# Nanobody variants against Bacillus subtilis YslB

The target is the uncharacterized protein YslB from Bacillus subtilis.

Target sequence: MKSKFEASIDNLKEIEMNAYAYELIREIVLPDMLGQDYSSMMYWAGKHLARKFPLESWEEFPAFFEEAGWGTLTNVSAKKQELEFELEGPIISNRLKHQKEPCFQLEAGFIAEQIQLMNDQIAESYEQVKKRADKVVLTVKWDMKDPV

Starting nanobody, numbered sequentially along the chain: ELQLVESGGGLVQAGGSLTVSCAASGDIDDSYVMGWSRQAPGKERELVAEIVGEELAFYADTVKGRFTISRDNAKNTLYLQMNSLKPEDTAMYYCAAFNIGRKDWRYDHWGQGTQVTVSG

Predicted structure:
Amino acid sequence: MKSKFEASIDNLKEIEMNAYAYELIREIVLPDMLGQDYSSMMYWAGKHLARKFPLESWEEFPAFFEEAGWGTLTNVSAKKQELEFELEGPIISNRLKHQKEPCFQLEAGFIAEQIQLMNDQIAESYEQVKKRADKVVLTVKWDMKDPV
Amino acid sequence: ELQLVESGGGLVQAGGSLTVSCAASGDIDDSYVMGWSRQAPGKERELVAEIVGEELAFYADTVKGRFTISRDNAKNTLYLQMNSLKPEDTAMYYCAAFNIGRKDWRYDHWGQGTQVTVSG
């Protein structure tokens, strides 16, 4: 059974708005308000958001990213204690072109917490901007045998 | 073309255990998500468990704590260990795979299935 909050936001998925509205909040208002804390606060916010919307399958990862307007998520490698994702799309391209220090910590924190919820091991992630390739790489790592 | 072949199904008493296996042919690497789905007569196919690499697994709530998915990449083999089996677990069990690097992340390679029947 969905919470009252979750039910109320499902209706919004059928409402369209310009990416401009999202980017005003994400890349202008929040960085101006939070200053030097923006990056770390967004990482924490991503983790918190993952706890509100725990994913239940691998296909839900790219689906959530598309629905949230975060871009197109793909995976470029999977190793024993590491996953690497690529994030791309028009919103990503625009942000990389126009932001001096673009921040993807919200997405990184979300992925880290989803992996931690999945395997009960401490997980952390980080981002790496690839401007020439017009993409962002998100890497999540976890420790074997370190239960949370 | 990637091909998936299940084995190990059978009849088991309620409360018992069973392991089903899936042999993969073709090029499987760590970028493949592999999983088990099941379909009981008259019901829709449902995802049971899926794994990427050898460690990252999702489980349906109905099987958490009872089923364990595992994968041996050196042998190209996927396993599902099923413990504390219930009559509700009776179904055809299908192995499936998809490459996580694709945009749509939908299972596009499927086995023919192996029957698991839980009596009593």

All structures and outcomes here are computed predictions, and none is a laboratory measurement.

## 1. E55V/F58N

What happens when the binder's CDR2 trades a glutamate for valine and a phenylalanine for asparagine?

Result: Predicted affinity is lower than for the starting design, which remains the reference. Binder Phe58 lies against target Leu55, Glu56, Ser57, Trp58, Phe61 and Met118, whereas Asn58 keeps only Met118 and a hydrogen bond to the Glu56 backbone. Binder Val55 touches target Lys80 and cannot make the glutamate's hydrogen bond to target Trp142. Lost aromatic packing is a plausible cost, though this pair does not separate the replacements.

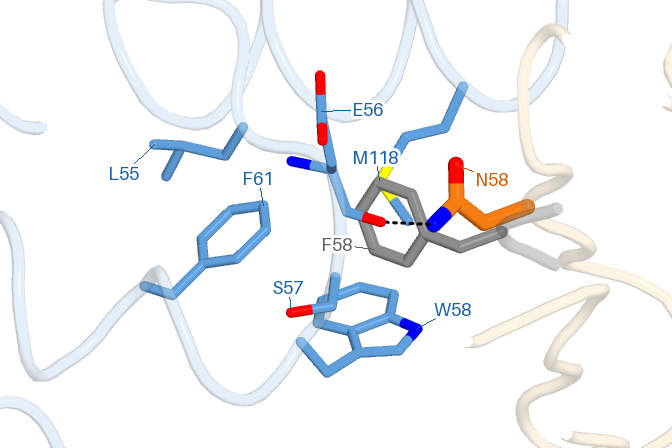
F58N, with the old side chain gray, the new one orange, and target Leu55, Glu56, Ser57, Trp58, Phe61 and Met118 blue. Throughout, dashed lines are the polar contacts of just the one model drawn; some don't hold up in repeat predictions, and the text doesn't count them.

## 2. E55V

What does E55V do alone?

Result: Predicted affinity is essentially unchanged, and the reference stays. Binder Glu55 hydrogen-bonds to target Trp142 and touches Met144, while valine simply rests against Trp142. That bond appears dispensable, which points to F58N as the main liability in variant 1.

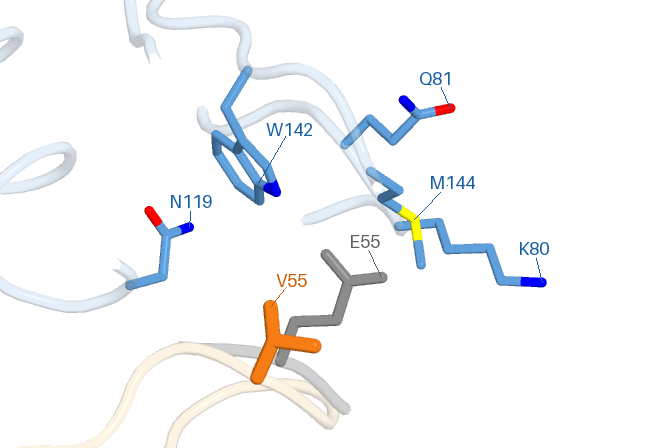
E55V beside target Lys80, Trp142 and Met144.

## 3. V52I/E55V/F58N/G101Q

How does the first pair fare alongside V52I in CDR2 and G101Q in CDR3?

Result: This variant is predicted to bind more tightly and becomes the reference, with all four replacements. Binder Ile52 keeps valine's contact with target Trp58 and also reaches Ala78. Binder Gln101 only grazes target Asn75 and Val76, much as glycine grazes Asn75, while binder Tyr107 gains packing and a backbone hydrogen bond with target Glu59. The other replacements behave as in variant 1, so V52I, G101Q or both apparently outweigh their cost.

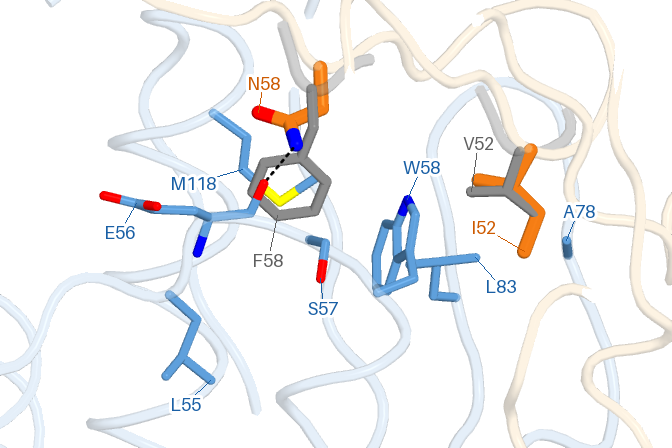
F58N and V52I with target Glu56, Trp58, Ala78 and Met118.

## 4. E50T/I52P/I100S/W105K

What follows from changing two CDR2 and two CDR3 residues together?

Result: Predicted affinity is far lower, and the reference holds. In the reference, binder Glu50, Ile52 and Trp105 all meet target Trp58, while binder Ile100 just brushes target Asn75. The variant cannot be placed reliably, so its contacts are unknown. Disrupting the group around Trp58 is a likely cause, but no single replacement can be blamed.

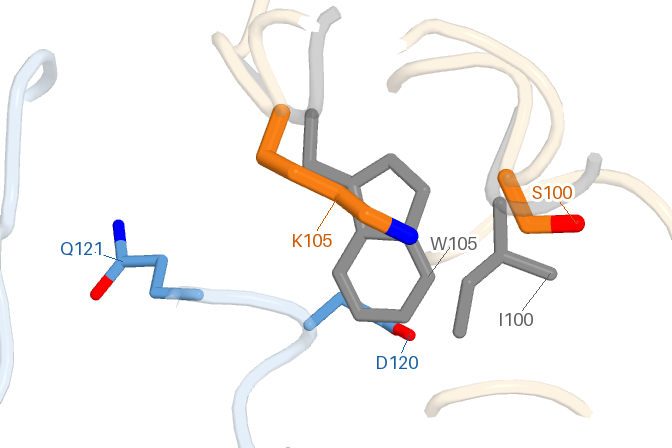
W105K and I100S near target Asp120 and Gln121, with the reference overlaid on the variant's pose.

## 5. I52V

What if binder position 52 returns to valine?

Result: The variant is expected to be a weaker binder, so Ile52 stays. Valine still touches target Trp58 but no longer reaches Ala78, and binder Leu56 loses target Leu83. New CDR3 contacts do not compensate. Isoleucine's extra carbon probably fills this nonpolar space better, which supports a role for V52I in variant 3.

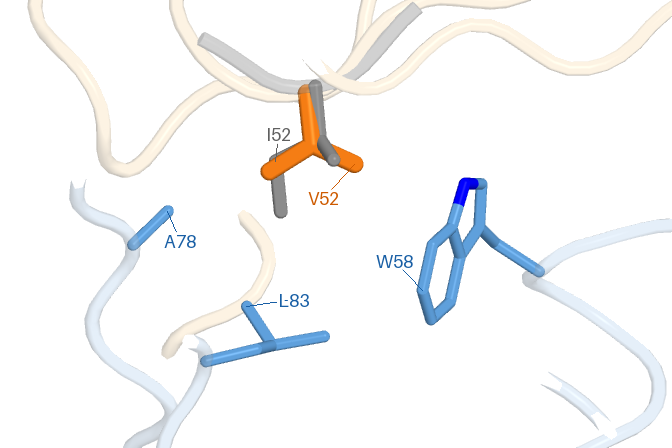
I52V among target Trp58, Ala78 and Leu83.

## 6. D30W/W105I

How does the binder respond to tryptophan at CDR1 position 30 and isoleucine at CDR3 position 105?

Result: It is predicted to bind far more weakly, and neither replacement is kept. Binder Asp30 scarcely meets target Ala78, whereas binder Trp105 lies against target Trp58, Phe61, Pro62 and Phe85. No trustworthy arrangement emerges for the variant. Removing the broad ring from this aromatic patch seems the likelier cause, although D30W may contribute.

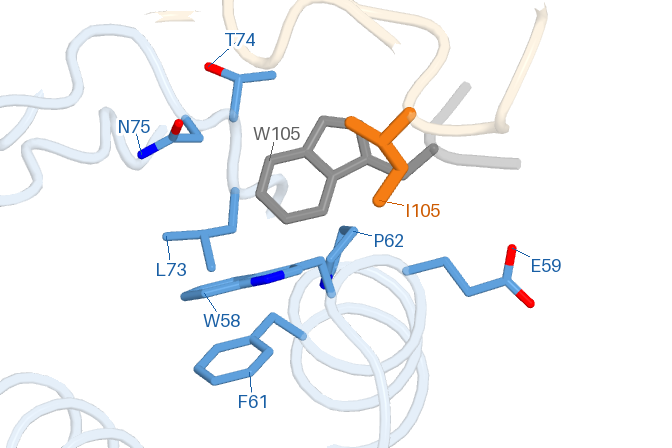
W105I with target Trp58, Phe61, Pro62 and Leu73.

## 7. I100V

What does shortening binder Ile100 to valine do?

Result: Predicted affinity is higher, and Val100 enters the reference. Where isoleucine only skims target Asn75, valine forms a backbone-to-backbone hydrogen bond with it and packs against target Val76. Binder Ile52 also gains Val76. The smaller side chain may let CDR3 settle closer to this target strand.

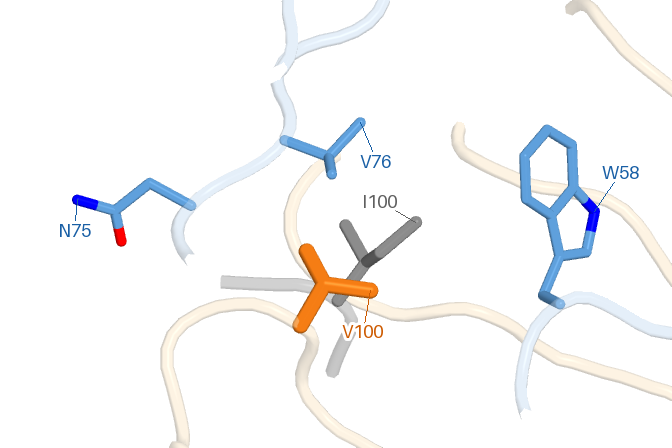
I100V beside target Trp58, Asn75 and Val76.

## 8. E50S

How does serine compare with glutamate at binder position 50?

Result: A much weaker binder is expected, so Glu50 stays. This CDR2 glutamate lies against target Ser57 and Trp58 and hydrogen-bonds to the Trp58 backbone. The serine variant has no dependable placement. Serine is uncharged and probably too short to make the same bond.

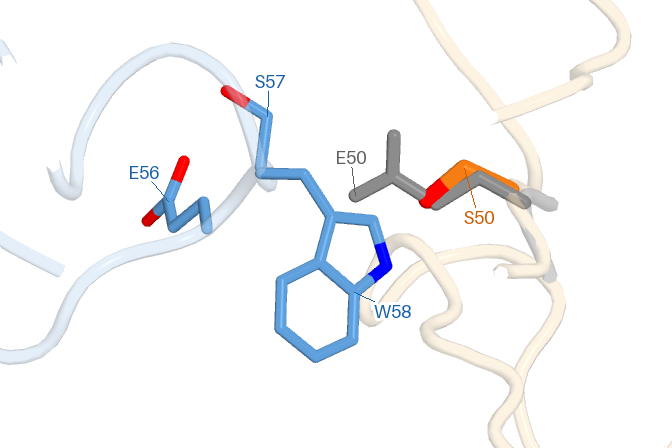
E50S with target Glu56, Ser57 and Trp58.

## 9. L56N

What happens when binder Leu56 becomes a polar residue of similar size?

Result: The variant is predicted to bind more weakly and is set aside. Leucine contacts target Trp58, Leu83, Ile115 and Asn119, while asparagine touches only Trp142. Binder Val100 also loses its hydrogen bond, and binder Trp105 loses target Trp58. An amide is probably a poor match for this largely hydrophobic pocket.

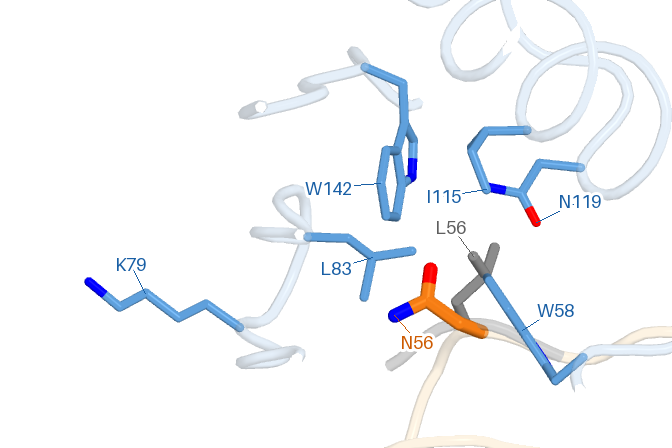
L56N among target Trp58, Leu83, Ile115, Asn119 and Trp142.

## 10. E50L

What does leucine do at binder position 50?

Result: Predicted affinity is far lower, leaving the reference as it is. The variant's position on the target is uncertain. Leucine offers bulk but cannot make glutamate's hydrogen bond to the target Trp58 backbone. Taken with E50S, this suggests that the site needs both reach and a hydrogen-bond acceptor, perhaps a charged one.

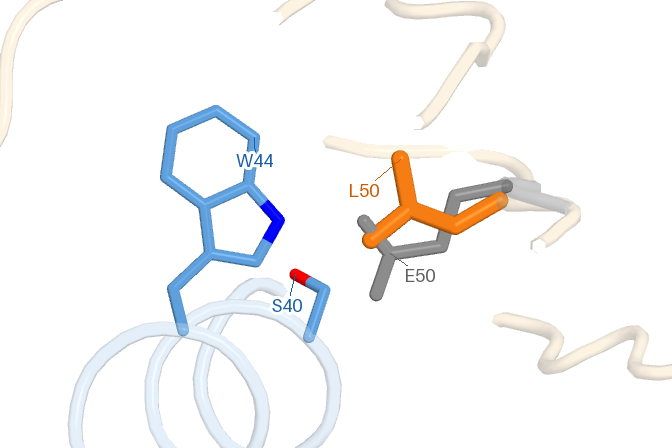
E50L near target Ser40 and Trp44, with the reference overlaid on the variant's pose.

## 11. I52L/V55F/N58M/N99S

What comes of three hydrophobic CDR2 replacements plus a serine in CDR3?

Result: Predicted affinity is about the same, and none is carried forward. Binder Met58 trades asparagine's hydrogen bond for packing across target Glu56, Ser57, Trp58 and Phe61, keeping Met118. Binder Leu52 keeps target Trp58 but exchanges Val76 and Leu83 for Ala78. Binder Phe55 meets the same target lysines as valine, and position 99 makes no lasting contact either way. Gains may offset losses, since binder Leu56 also loses target Ile115 and Asn119.

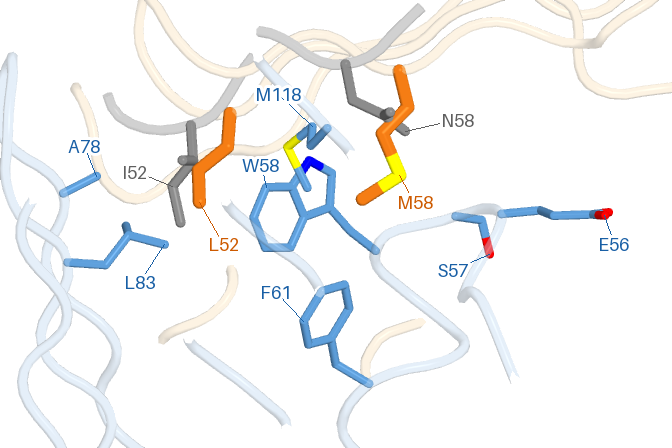
N58M and I52L with target Glu56, Trp58, Phe61, Ala78 and Met118.

## 12. V55Y/L56F/N58K/V100M

How do larger side chains fare at these four binder positions?

Result: The variant is expected to bind about as tightly as the reference, which stays. Binder Tyr55 adds hydrogen bonds to the backbone of target Lys79 and Lys80, and binder Phe56 gains target Met118 and Trp142 but loses Leu83. Binder Lys58 lacks asparagine's bond to target Glu56, while binder Met100 keeps the backbone bond to target Asn75. Binder Val33 and Glu50 lose packing against target Trp58, which may cancel the gains.

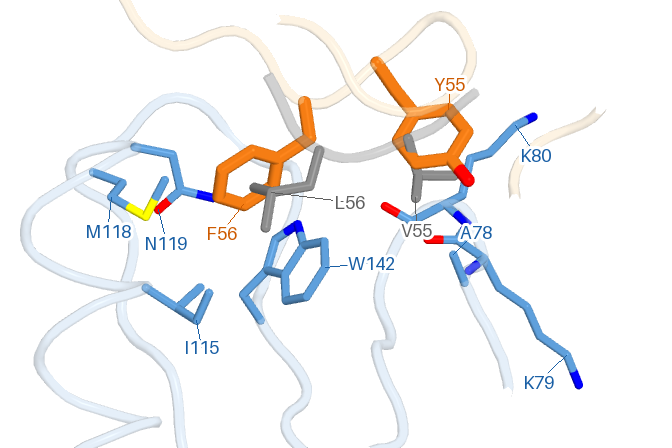
L56F and V55Y with target Lys79, Lys80, Met118 and Trp142.

## 13. V55D/L56A

What happens with aspartate and alanine side by side in CDR2?

Result: This variant is expected to be a stronger binder and becomes the reference. Binder Val55 rests on target Lys79 and Lys80, whereas Asp55 meets Lys80 and Gln81 and hydrogen-bonds to the Gln81 backbone. A negative charge plausibly suits this lysine-bearing stretch. Binder Ala56 touches only target Leu83 and Trp142, giving up much of leucine's packing. Elsewhere, binder Trp105 gains target Leu73 and binder Val100 loses its backbone bond. Neither replacement can be credited alone.

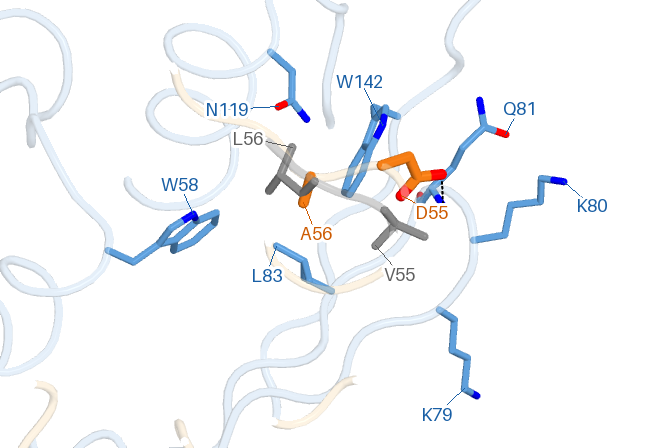
L56A and V55D with target Lys80, Gln81, Leu83 and Trp142.

## 14. V33M/A56P/W105I/R106Y

What is the effect of replacements spread over all three CDRs?

Result: The variant is predicted to bind much more weakly, and the reference stands. In the reference, binder Val33 and Trp105 both contact target Trp58, binder Ala56 meets target Leu83 and Trp142, and binder Arg106 grazes target Glu59. No reliable complex is predicted for the variant. W105I, shared with variant 6, is a suspect, though proline could also distort CDR2.

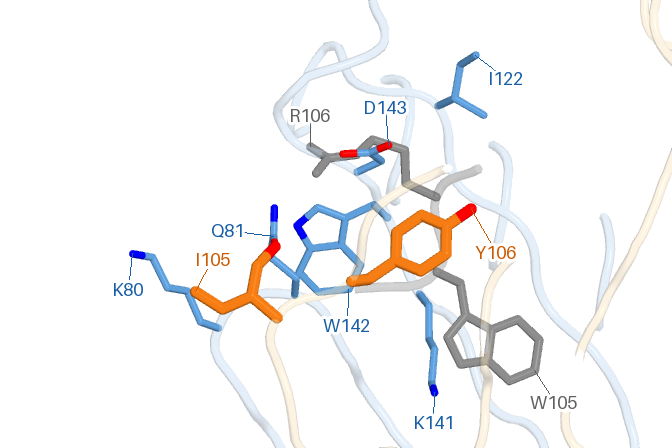
W105I and R106Y near target Lys80, Gln81 and Trp142, with the reference overlaid on the variant's pose.

## 15. N58L/Q101H

How do leucine at binder position 58 and histidine at 101 perform?

Result: Predicted affinity is much lower, and both are dropped. Binder Leu58 touches target Ser57, Trp58 and Met118 but lacks asparagine's hydrogen bond to the Glu56 backbone. Binder His101 hydrogen-bonds to target Asn75, which glutamine only brushes. Binder Glu50 now sits near the like-charged target Glu59, and binder Asp55 loses its packing with target Gln81. Repulsion may contribute, but the contacts do not fully explain so large a loss.

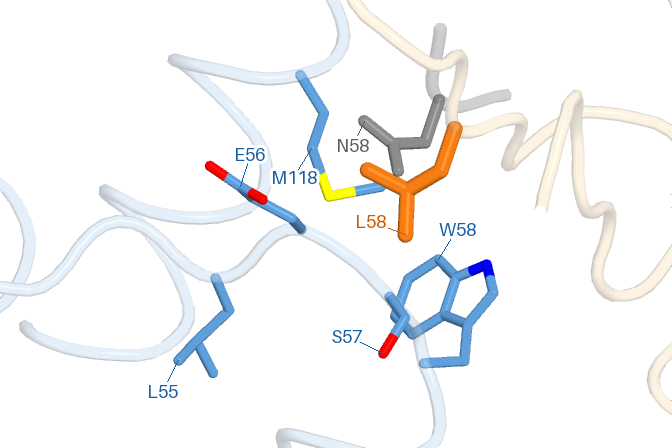
N58L beside target Glu56, Ser57, Trp58 and Met118.

## 16. Q101T/W105V

What do two small, branched side chains do in CDR3?

Result: A far weaker binder is expected, so the reference is retained. Binder Gln101 hardly reaches target Thr74 and Asn75, but binder Trp105 spans target Trp58, Pro62, Leu73 and Val76. The variant's contacts cannot be assigned with confidence. Valine is probably too small to cover that surface, although Q101T is not tested separately.

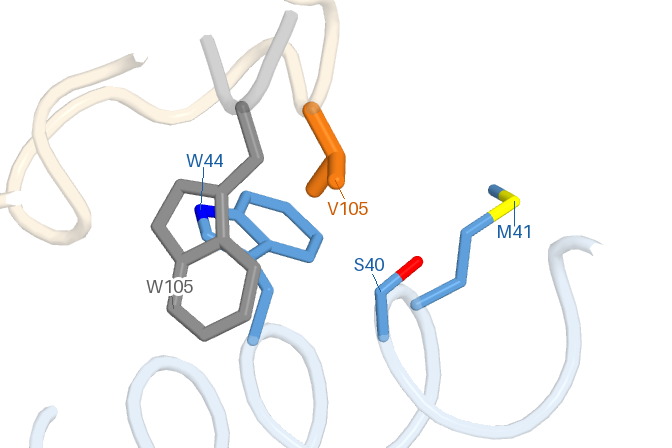
W105V near target Ser40, Met41 and Trp44, with the reference overlaid on the variant's pose.

## 17. W105K

What happens when binder Trp105 alone becomes lysine?

Result: Predicted affinity is far lower, and Trp105 stays. The variant finds no convincing position on the target. A flexible, charged chain presumably cannot replace a flat ring against the nonpolar patch around target Trp58 and Pro62. This single replacement supports the loss of tryptophan as a shared cause in variants 4, 6, 14 and 16.

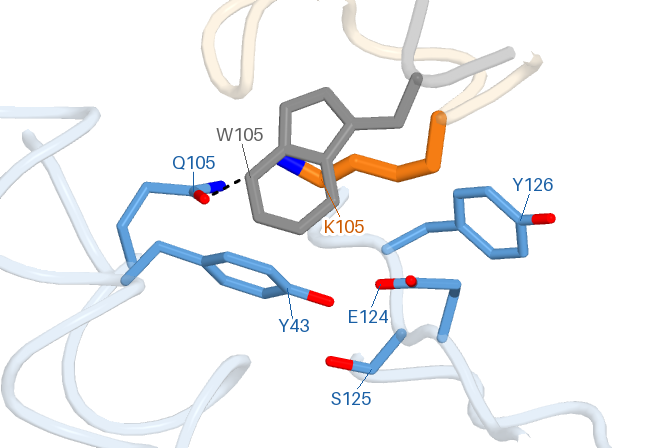
W105K near target Tyr43, Glu124 and Tyr126, with the reference overlaid on the variant's pose.

## 18. D30N/A56L

What if binder Asp30 becomes asparagine while position 56 returns to leucine?

Result: Predicted affinity barely moves, and the reference is kept. Binder Asn30 hydrogen-bonds to the backbone of target Ala78, which aspartate simply touches. Binder Leu56 regains target Trp58, Ile115 and Asn119, but binder Lys64 loses its salt bridge to target Asp120. The tie hints that Asp55 matters more than Ala56 in variant 13, though D30N clouds the comparison.

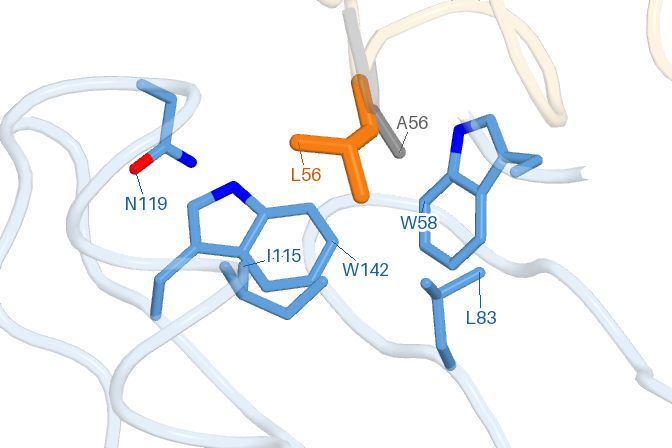
A56L among target Trp58, Leu83, Ile115, Asn119 and Trp142.

## The final design and what YslB favors

Variant 13 is the best overall, carrying V52I/E55D/L56A/F58N/I100V/G101Q relative to the start. It is predicted to bind far more tightly than the starting design, with moderate confidence in the modelled interface.

Final sequence: ELQLVESGGGLVQAGGSLTVSCAASGDIDDSYVMGWSRQAPGKERELVAEIIGEDAANYADTVKGRFTISRDNAKNTLYLQMNSLKPEDTAMYYCAAFNVQRKDWRYDHWGQGTQVTVSG

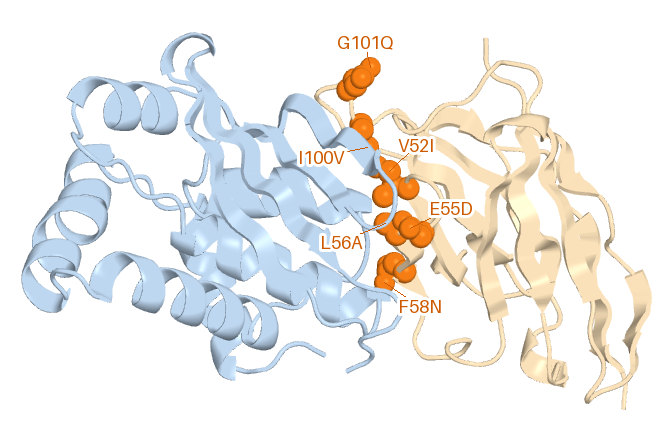
The final complex, with the target pale blue, the binder pale orange and side chains that differ from the start as orange spheres.

The predictions favor a binder that surrounds target Trp58. Binder Trp105 supplies a broad aromatic surface there, and binder Glu50 reaches the Trp58 backbone. At binder position 52, isoleucine is favored over valine, whereas at position 100, beside target Asn75 and Val76, valine is favored over isoleucine.

The rest of the binder's CDR2 allows more choice. Aspartate at 55, facing target Lys80 and Gln81, is favored together with alanine at 56. Position 56 appears to accept nonpolar side chains of several sizes. Asn58 is carried along without evidence that it helps, and phenylalanine looks preferable there in the starting design.

The predictions argue against replacing binder Trp105 or Glu50, placing asparagine at 56, or combining Leu58 with His101. Extra bulk and extra contacts alone do not reliably raise predicted affinity.